Engineer: The target is the molybdate transport system regulatory protein from Pseudomonadota, possibly just one domain of it.

Target sequence: MKPKVQFRLRIYRDDSIAIGPGKVALLEAIAETGSISAAARQIGMSYRRAWVLIDETNKALSSPAVTTIAGGSHGGGTALTPVGEQLVKHYRAVENTARVAATADIAALTRLLAP

Starting binder sequence: SEEEEEEEEEAILDRLFALYLNPDSRAELIAFIEEIRKSGKAQSPELAEMIEQMLANLEAEEKQQ

A model of the two together, with the target as the first chain:
Amino acid sequence: MKPKVQFRLRIYRDDSIAIGPGKVALLEAIAETGSISAAARQIGMSYRRAWVLIDETNKALSSPAVTTIAGGSHGGGTALTPVGEQLVKHYRAVENTARVAATADIAALTRLLAP
Amino acid sequence: SEEEEEEEEEAILDRLFALYLNPDSRAELIAFIEEIRKSGKAQSPELAEMIEQMLANLEAEEKQQ
């Protein structure tokens, strides 16, 4: 059996999460689907939750991560802004760097697991 | 059909999201919400809760002038 390992980085602004795994997953799904409702369905998130996370994300940043696309046939299309794309890109880069740097410690931890 | 009802609700949700995300669309958002409520079309509890939250957020924004 190979254990599953996840890094769940949270960056706080004041006492609330400004950037975290839930928000990033939703942004990625929006980029893939072009629609907030479709993105929510894809990742198993309620529509209300998705709206709250997008609203929080846009308000936490100096400029919005998600914007509307005019005139699309996407059923009220949405897309990531350049800021939103950079947010996702850097978030995933941090996860990868941490996983590589922590390989030995992760292996030591997984050796402690029951068979 | 169930598929047609789900597609209609998703189109409504996506339009609500688009109007909400654009701060220049507040009047259009309110008008659209009023049309949804007057239409008599079925609204899921999730849609109704989301609309109430959007209206509450708009009121809070107005009071922080």

Analyst: All the structures and outcomes here are computed, and none is measured.

Engineer: What happens when the binder takes Asp14 to Ser, Glu46 to Met, Met50 to Gly and Asn57 to Asp?

Analyst: Computed binding goes down sharply, with no reliable placement on the target. In the baseline, Asp14 in the first helix hydrogen-bonds to target Ser35 and Ser37. In the third helix, Glu46 hydrogen-bonds to the backbone of target Tyr47 and Arg48, and Met50 rests on target Trp51. Several supports change together, so none can be singled out.

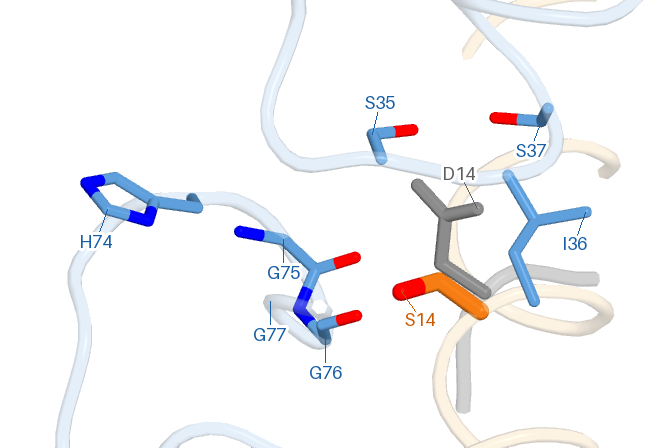
Asp14 to Ser near target Ser35 and Ser37, overlaid on the earlier pose, with the old side chain gray, the new one orange and target residues blue. Throughout, dashed lines are the polar contacts of just the one model drawn; the text follows the consensus of the predictions, so the two can differ.

Engineer: How about Glu6 to Gln, Glu10 to Trp and Asp14 to Tyr?

Analyst: This is expected to hurt badly, and the pose is again uncertain. Glu10's salt bridge to target Arg41 goes, and bulky tyrosine probably cannot copy Asp14's compact hydrogen bonding.

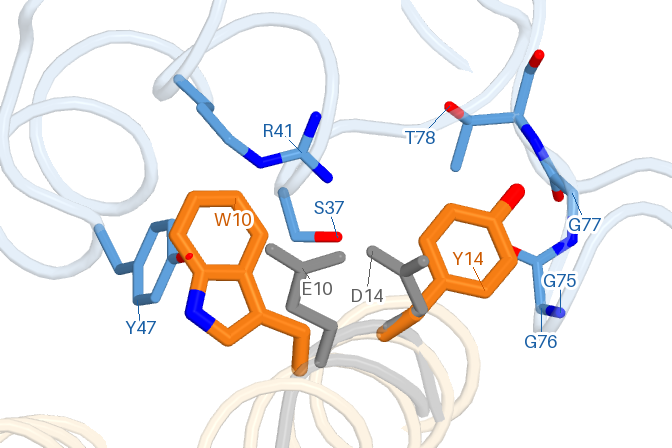
Asp14 to Tyr and Glu10 to Trp, overlaid on the earlier pose near target Ser37, Arg41 and Tyr47.

Engineer: And Asp14 to Ala with Phe17 to Leu?

Analyst: The pair is expected to reduce affinity greatly, leaving no trustworthy pose. Alanine's side chain cannot hydrogen-bond, and leucine lacks the ring that Phe17 sets against target Ile36 and Trp51.

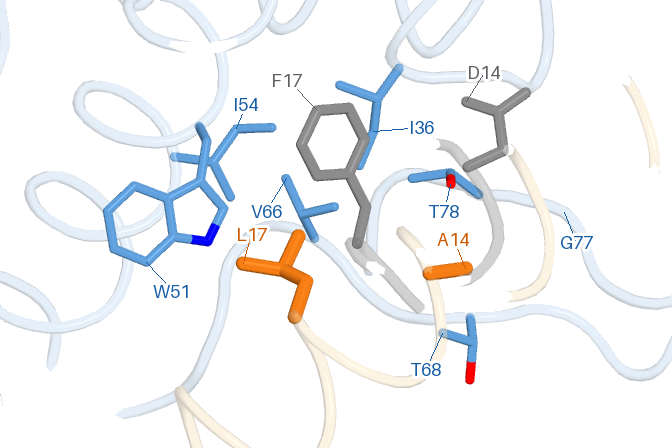
Phe17 to Leu and Asp14 to Ala, with target Ile36 and Trp51.

Engineer: What about Leu13 to Tyr, Ala18 to Leu, Glu46 to Met and Asn57 to Met?

Analyst: Computed binding goes down, and the placement is doubtful. Leu13 sits against target Tyr47 and Ala18 against target Thr68, so larger residues may crowd them. Methionine also cannot make Glu46's hydrogen bonds.

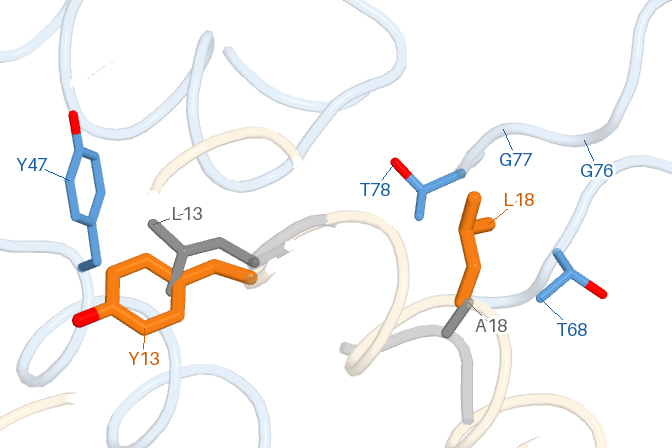
Ala18 to Leu and Leu13 to Tyr, near target Thr68 and Tyr47.

Engineer: Next are Phe32 to Leu, Glu46 to Asp, Met50 to Leu and Glu62 to Ala.

Analyst: Computed binding stays about level, so the baseline stands. Leu50 adds target Tyr47 to the Trp51 contact, while Asp46 loses the backbone hydrogen bonds and only grazes target Ser46. These may cancel. Binder positions 32 and 62 make no lasting contact.

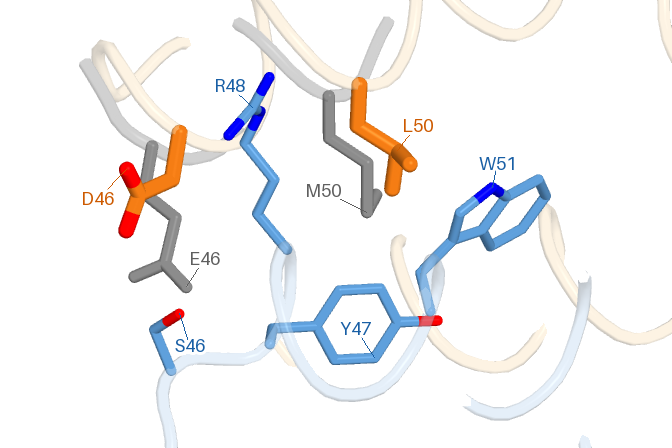
Met50 to Leu and Glu46 to Asp, beside target Ser46, Tyr47 and Trp51.

Engineer: Suppose we take Glu10 to Ala, Leu13 to Ala and Met50 to Leu?

Analyst: That is expected to enhance affinity greatly, and it becomes the baseline. Leu50 lies against target Tyr47, Arg48 and Trp51. Ala13 still touches Tyr47, and the binder's Phe17 now reaches it too. Smaller side chains may let the first helix settle closer, outweighing Glu10's lost salt bridge and hydrogen bond, though no mutation is tested alone.

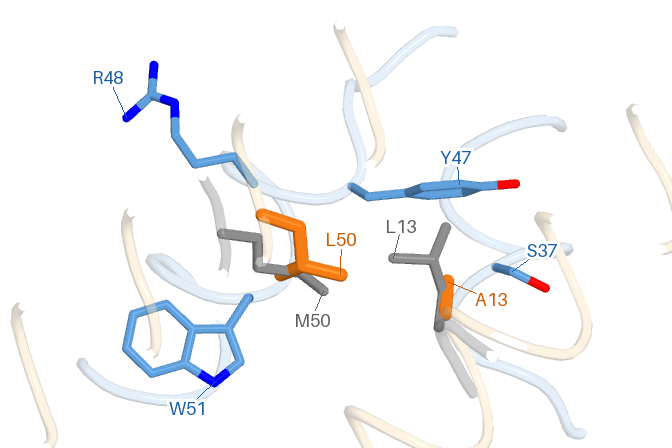
Met50 to Leu and Leu13 to Ala, around target Tyr47, Arg48 and Trp51.

Engineer: From there, Ala18 to Thr and Leu21 to Val?

Analyst: Computed binding goes down steeply. Both new residues touch target Thr68, which Ala18 only brushed, but Phe17 loses target Tyr47. Threonine and valine branch close to the backbone and suit helices less well, which may disturb the fit.

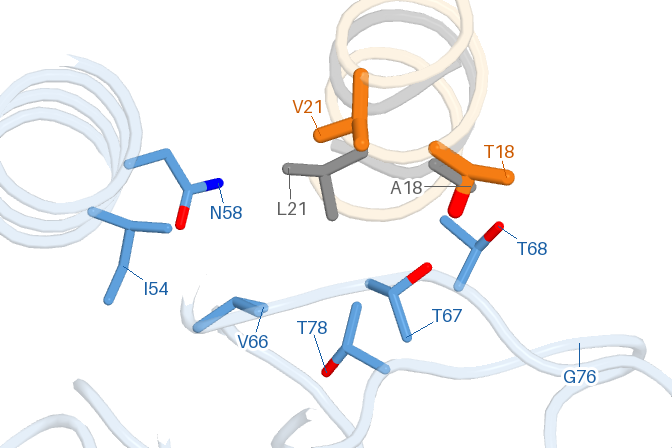
Leu21 to Val and Ala18 to Thr, near target Thr68.

Engineer: What do Glu46 to Ile and Leu50 to Ile do?

Analyst: They are expected to hurt. Ile50 keeps leucine's partners, but Ile46 cannot hydrogen-bond to the backbone of target Tyr47. Farther off, the binder's Tyr20 loses its hydrogen bond to target Asp55 and Leu21 leaves target Thr68, suggesting that the effect spreads across the interface.

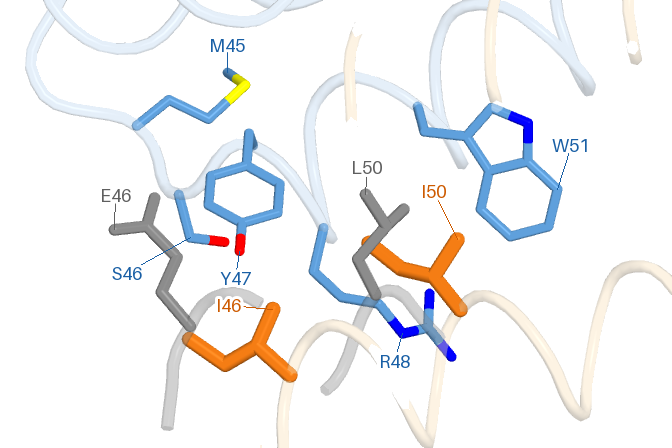
Leu50 to Ile and Glu46 to Ile, with target Tyr47, Arg48 and Trp51.

Engineer: How do Glu5 to Gln, Ala18 to Gly, Gln53 to Glu and Asn57 to Val fare?

Analyst: They are expected to help, and all are carried forward. Glu53 keeps target Arg48 and Trp51 and adds target Val52, while Val57 offers Trp51 a nonpolar neighbour in place of an amide. Negative charge near Arg48 plausibly helps, although the binder's Glu49 loses its salt bridge there. Gln5 and Gly18 make little or no contact.

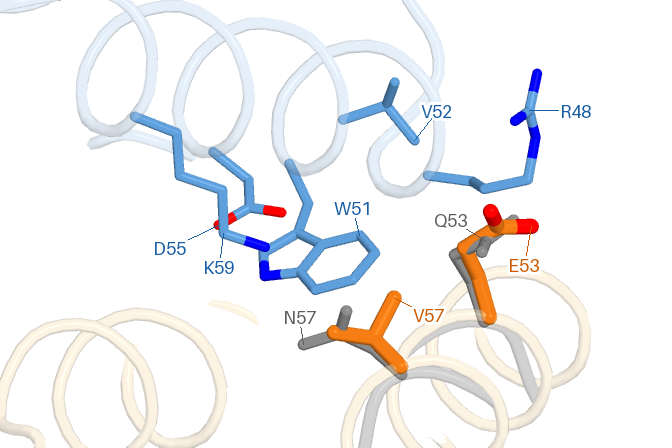
Gln53 to Glu and Asn57 to Val, facing target Arg48, Trp51 and Val52.

Engineer: And Glu9 to Lys with Asp14 to Asn?

Analyst: Computed binding is essentially unchanged, and the baseline stays. Asn14 preserves the hydrogen bonds to target Ser35 and Ser37, so shape and hydrogen bonding seem to matter more here than charge. Lys9 brings positive charge near target Arg41, with no evident net cost.

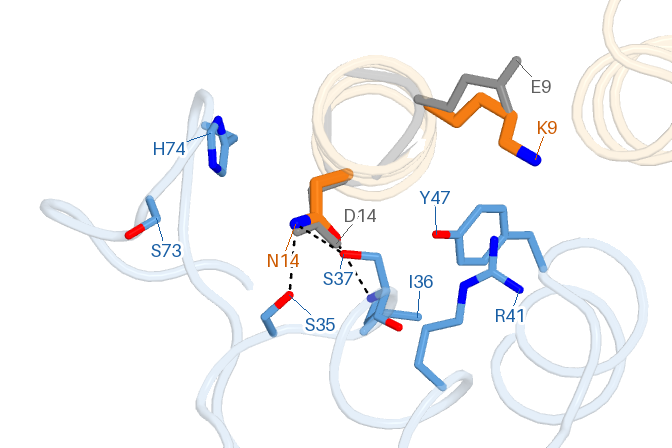
Asp14 to Asn and Glu9 to Lys, near target Ser35, Ser37 and Arg41.

Engineer: What follows from Glu6 to Thr, Glu9 to Asp, Phe17 to Met and Leu50 to Ile?

Analyst: Computed binding goes down a long way. Met17 loses target Tyr47, and both Ile50 and Val57 lose target Trp51. New contacts with target Arg48 apparently cannot make up for thinner packing on those aromatic rings.

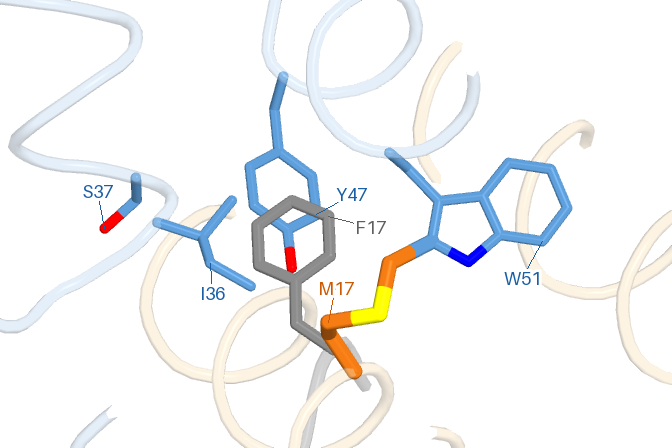
Phe17 to Met, among target Ile36, Tyr47 and Trp51.

Engineer: Then Ala10 to Ile and Phe17 to Ala?

Analyst: This variant is expected to reduce affinity severely. Ala17 hardly reaches target Ile36, Tyr47 or Trp51, probably leaving a hollow where the ring sat. Ile10 adds no firm contact in return.

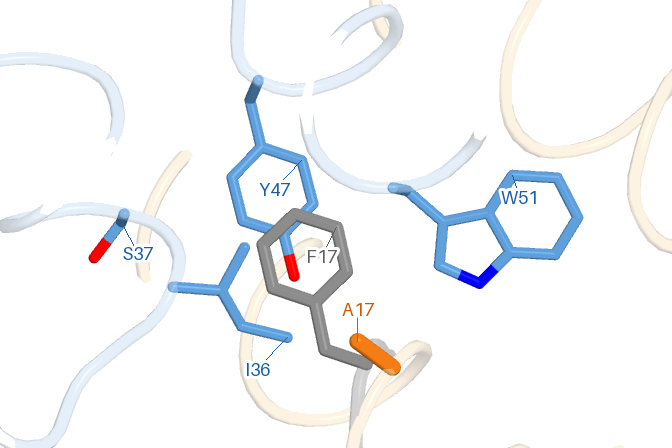
Phe17 to Ala, with target Ile36, Tyr47 and Trp51.

Engineer: What about Glu9 to Met, Phe17 to Tyr, Glu46 to Arg and Glu61 to Met?

Analyst: They are expected to hurt greatly. The binder shifts: Tyr17 trades target Tyr47 for target Ile54, Arg46 makes no stable contact, and Tyr20 leaves target Trp51 and Asp55, where Met61 now sits. The added hydroxyl may fit poorly in a nonpolar site, and target Arg48 may repel Arg46.

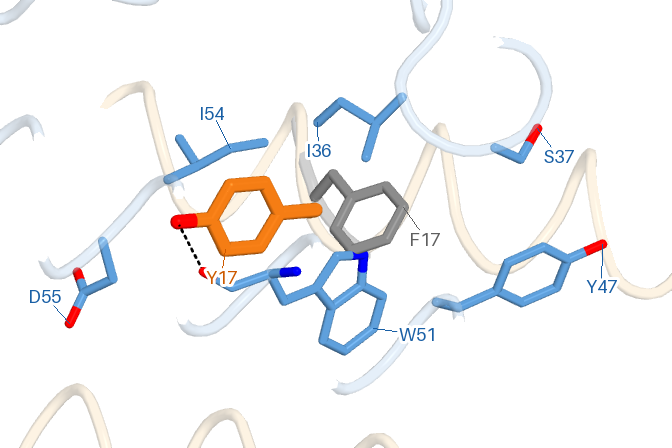
Phe17 to Tyr, near target Ile36, Trp51 and Ile54.

Engineer: And Glu6 to Leu, Glu9 to Met and Asp14 to Tyr?

Analyst: Computed binding goes down heavily, with no dependable pose. Glu6 and Glu9 had little or no contact, so the likeliest cause is losing Asp14's hydrogen bonds to target Ser35 and Ser37.

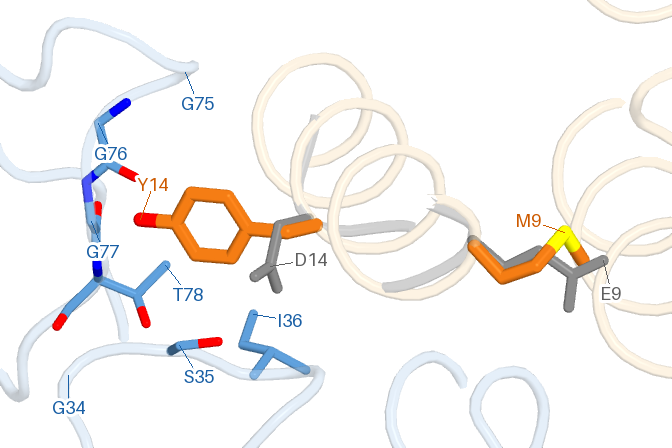
Asp14 to Tyr and Glu9 to Met, overlaid on the earlier pose near target Ser35 and Gly76.

Engineer: How about Ala10 to Leu, Glu49 to Ala and Glu53 to Asn?

Analyst: These are expected to reduce affinity substantially, even though Leu10 gains contact with target Ser37, Arg41 and Tyr47. Ala49 nearly lets go of target Arg48, and Asn53 stays beside it without a charge. Removing both acids may be the cost, or leucine may be too large.

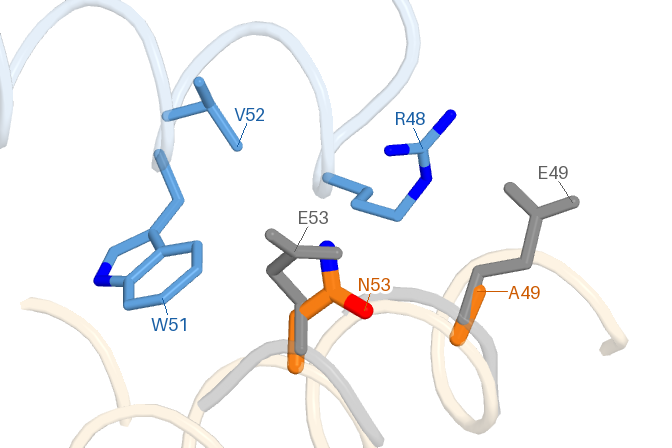
Glu53 to Asn and Glu49 to Ala, beside target Arg48 and Trp51.

Engineer: What happens with Glu46 to Asp and Ile51 to Val?

Analyst: Computed binding goes up, giving a new baseline. Asp46 hydrogen-bonds to the backbone of both target Tyr47 and Arg48, where Glu46 held only Tyr47. Aspartate suits the exposed backbone NH groups at the start of a helix, though it missed these bonds in the earlier variant, so context seems to matter. The binder's Glu7 also gains a salt bridge to target Arg41. Val51 makes no lasting contact but could act indirectly.

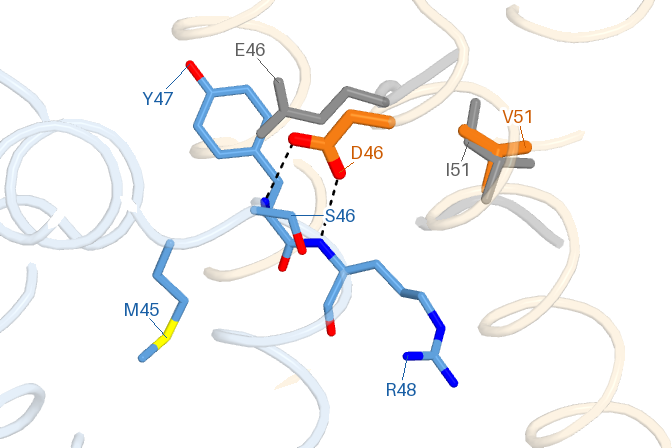
Glu46 to Asp and Ile51 to Val, near target Ser46, Tyr47 and Arg48.

Engineer: And Glu7 to Asp with Ala13 to Val?

Analyst: The pair is expected to hurt. The shorter Asp7 loses target Arg41. Val13 adds contact with target Ser37, but its bulk may explain why Phe17 loses target Tyr47. Glu53's salt bridge to target Arg48 also goes, although Glu61 gains one to target Lys59.

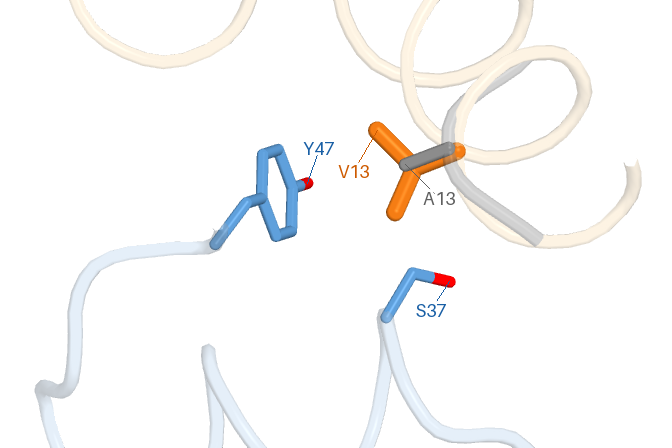
Ala13 to Val, against target Ser37 and Tyr47.

Engineer: Which design comes out best overall?

Analyst: The baseline that gained Asp46 and Val51. It also carries Gln5, Ala10, Ala13, Gly18, Leu50, Glu53 and Val57, and its predicted binding is far better than the start's, with a confidently modelled interface.

Final binder sequence: SEEEQEEEEAAIADRLFGLYLNPDSRAELIAFIEEIRKSGKAQSPDLAELVEEMLAVLEAEEKQQ

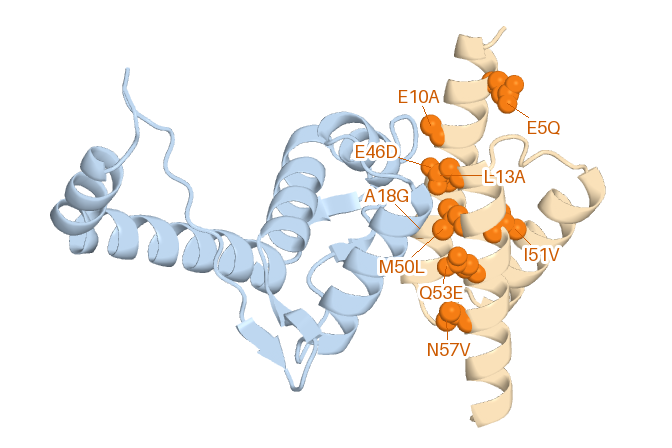
The whole final complex, with the target pale blue, the binder pale orange and side chains that differ from the start as orange spheres.

Engineer: So what does this target want from a binder?

Analyst: The predictions favor nonpolar packing around target Ile36, Tyr47 and Trp51, supplied by the binder's Phe17, Tyr20, Leu50, Met54 and Val57, with Leu21 on target Thr68. Small residues at binder positions 10, 13 and 18 appear to leave room for that fit.

Around this patch, they favor short hydrogen-bonding side chains: Asp or Asn at binder position 14 for target Ser35 and Ser37, and Asp at position 46 for the backbone of target Tyr47 and Arg48. Glutamates at binder positions 7, 49 and 53 complement target Arg41 and Arg48.

They weigh against replacing Phe17, losing the hydrogen bonds at binder positions 14 or 46, putting isoleucine at position 50, enlarging the small residues, or stripping acids from around target Arg48. Since the mutations all come in groups, each preference remains an inference.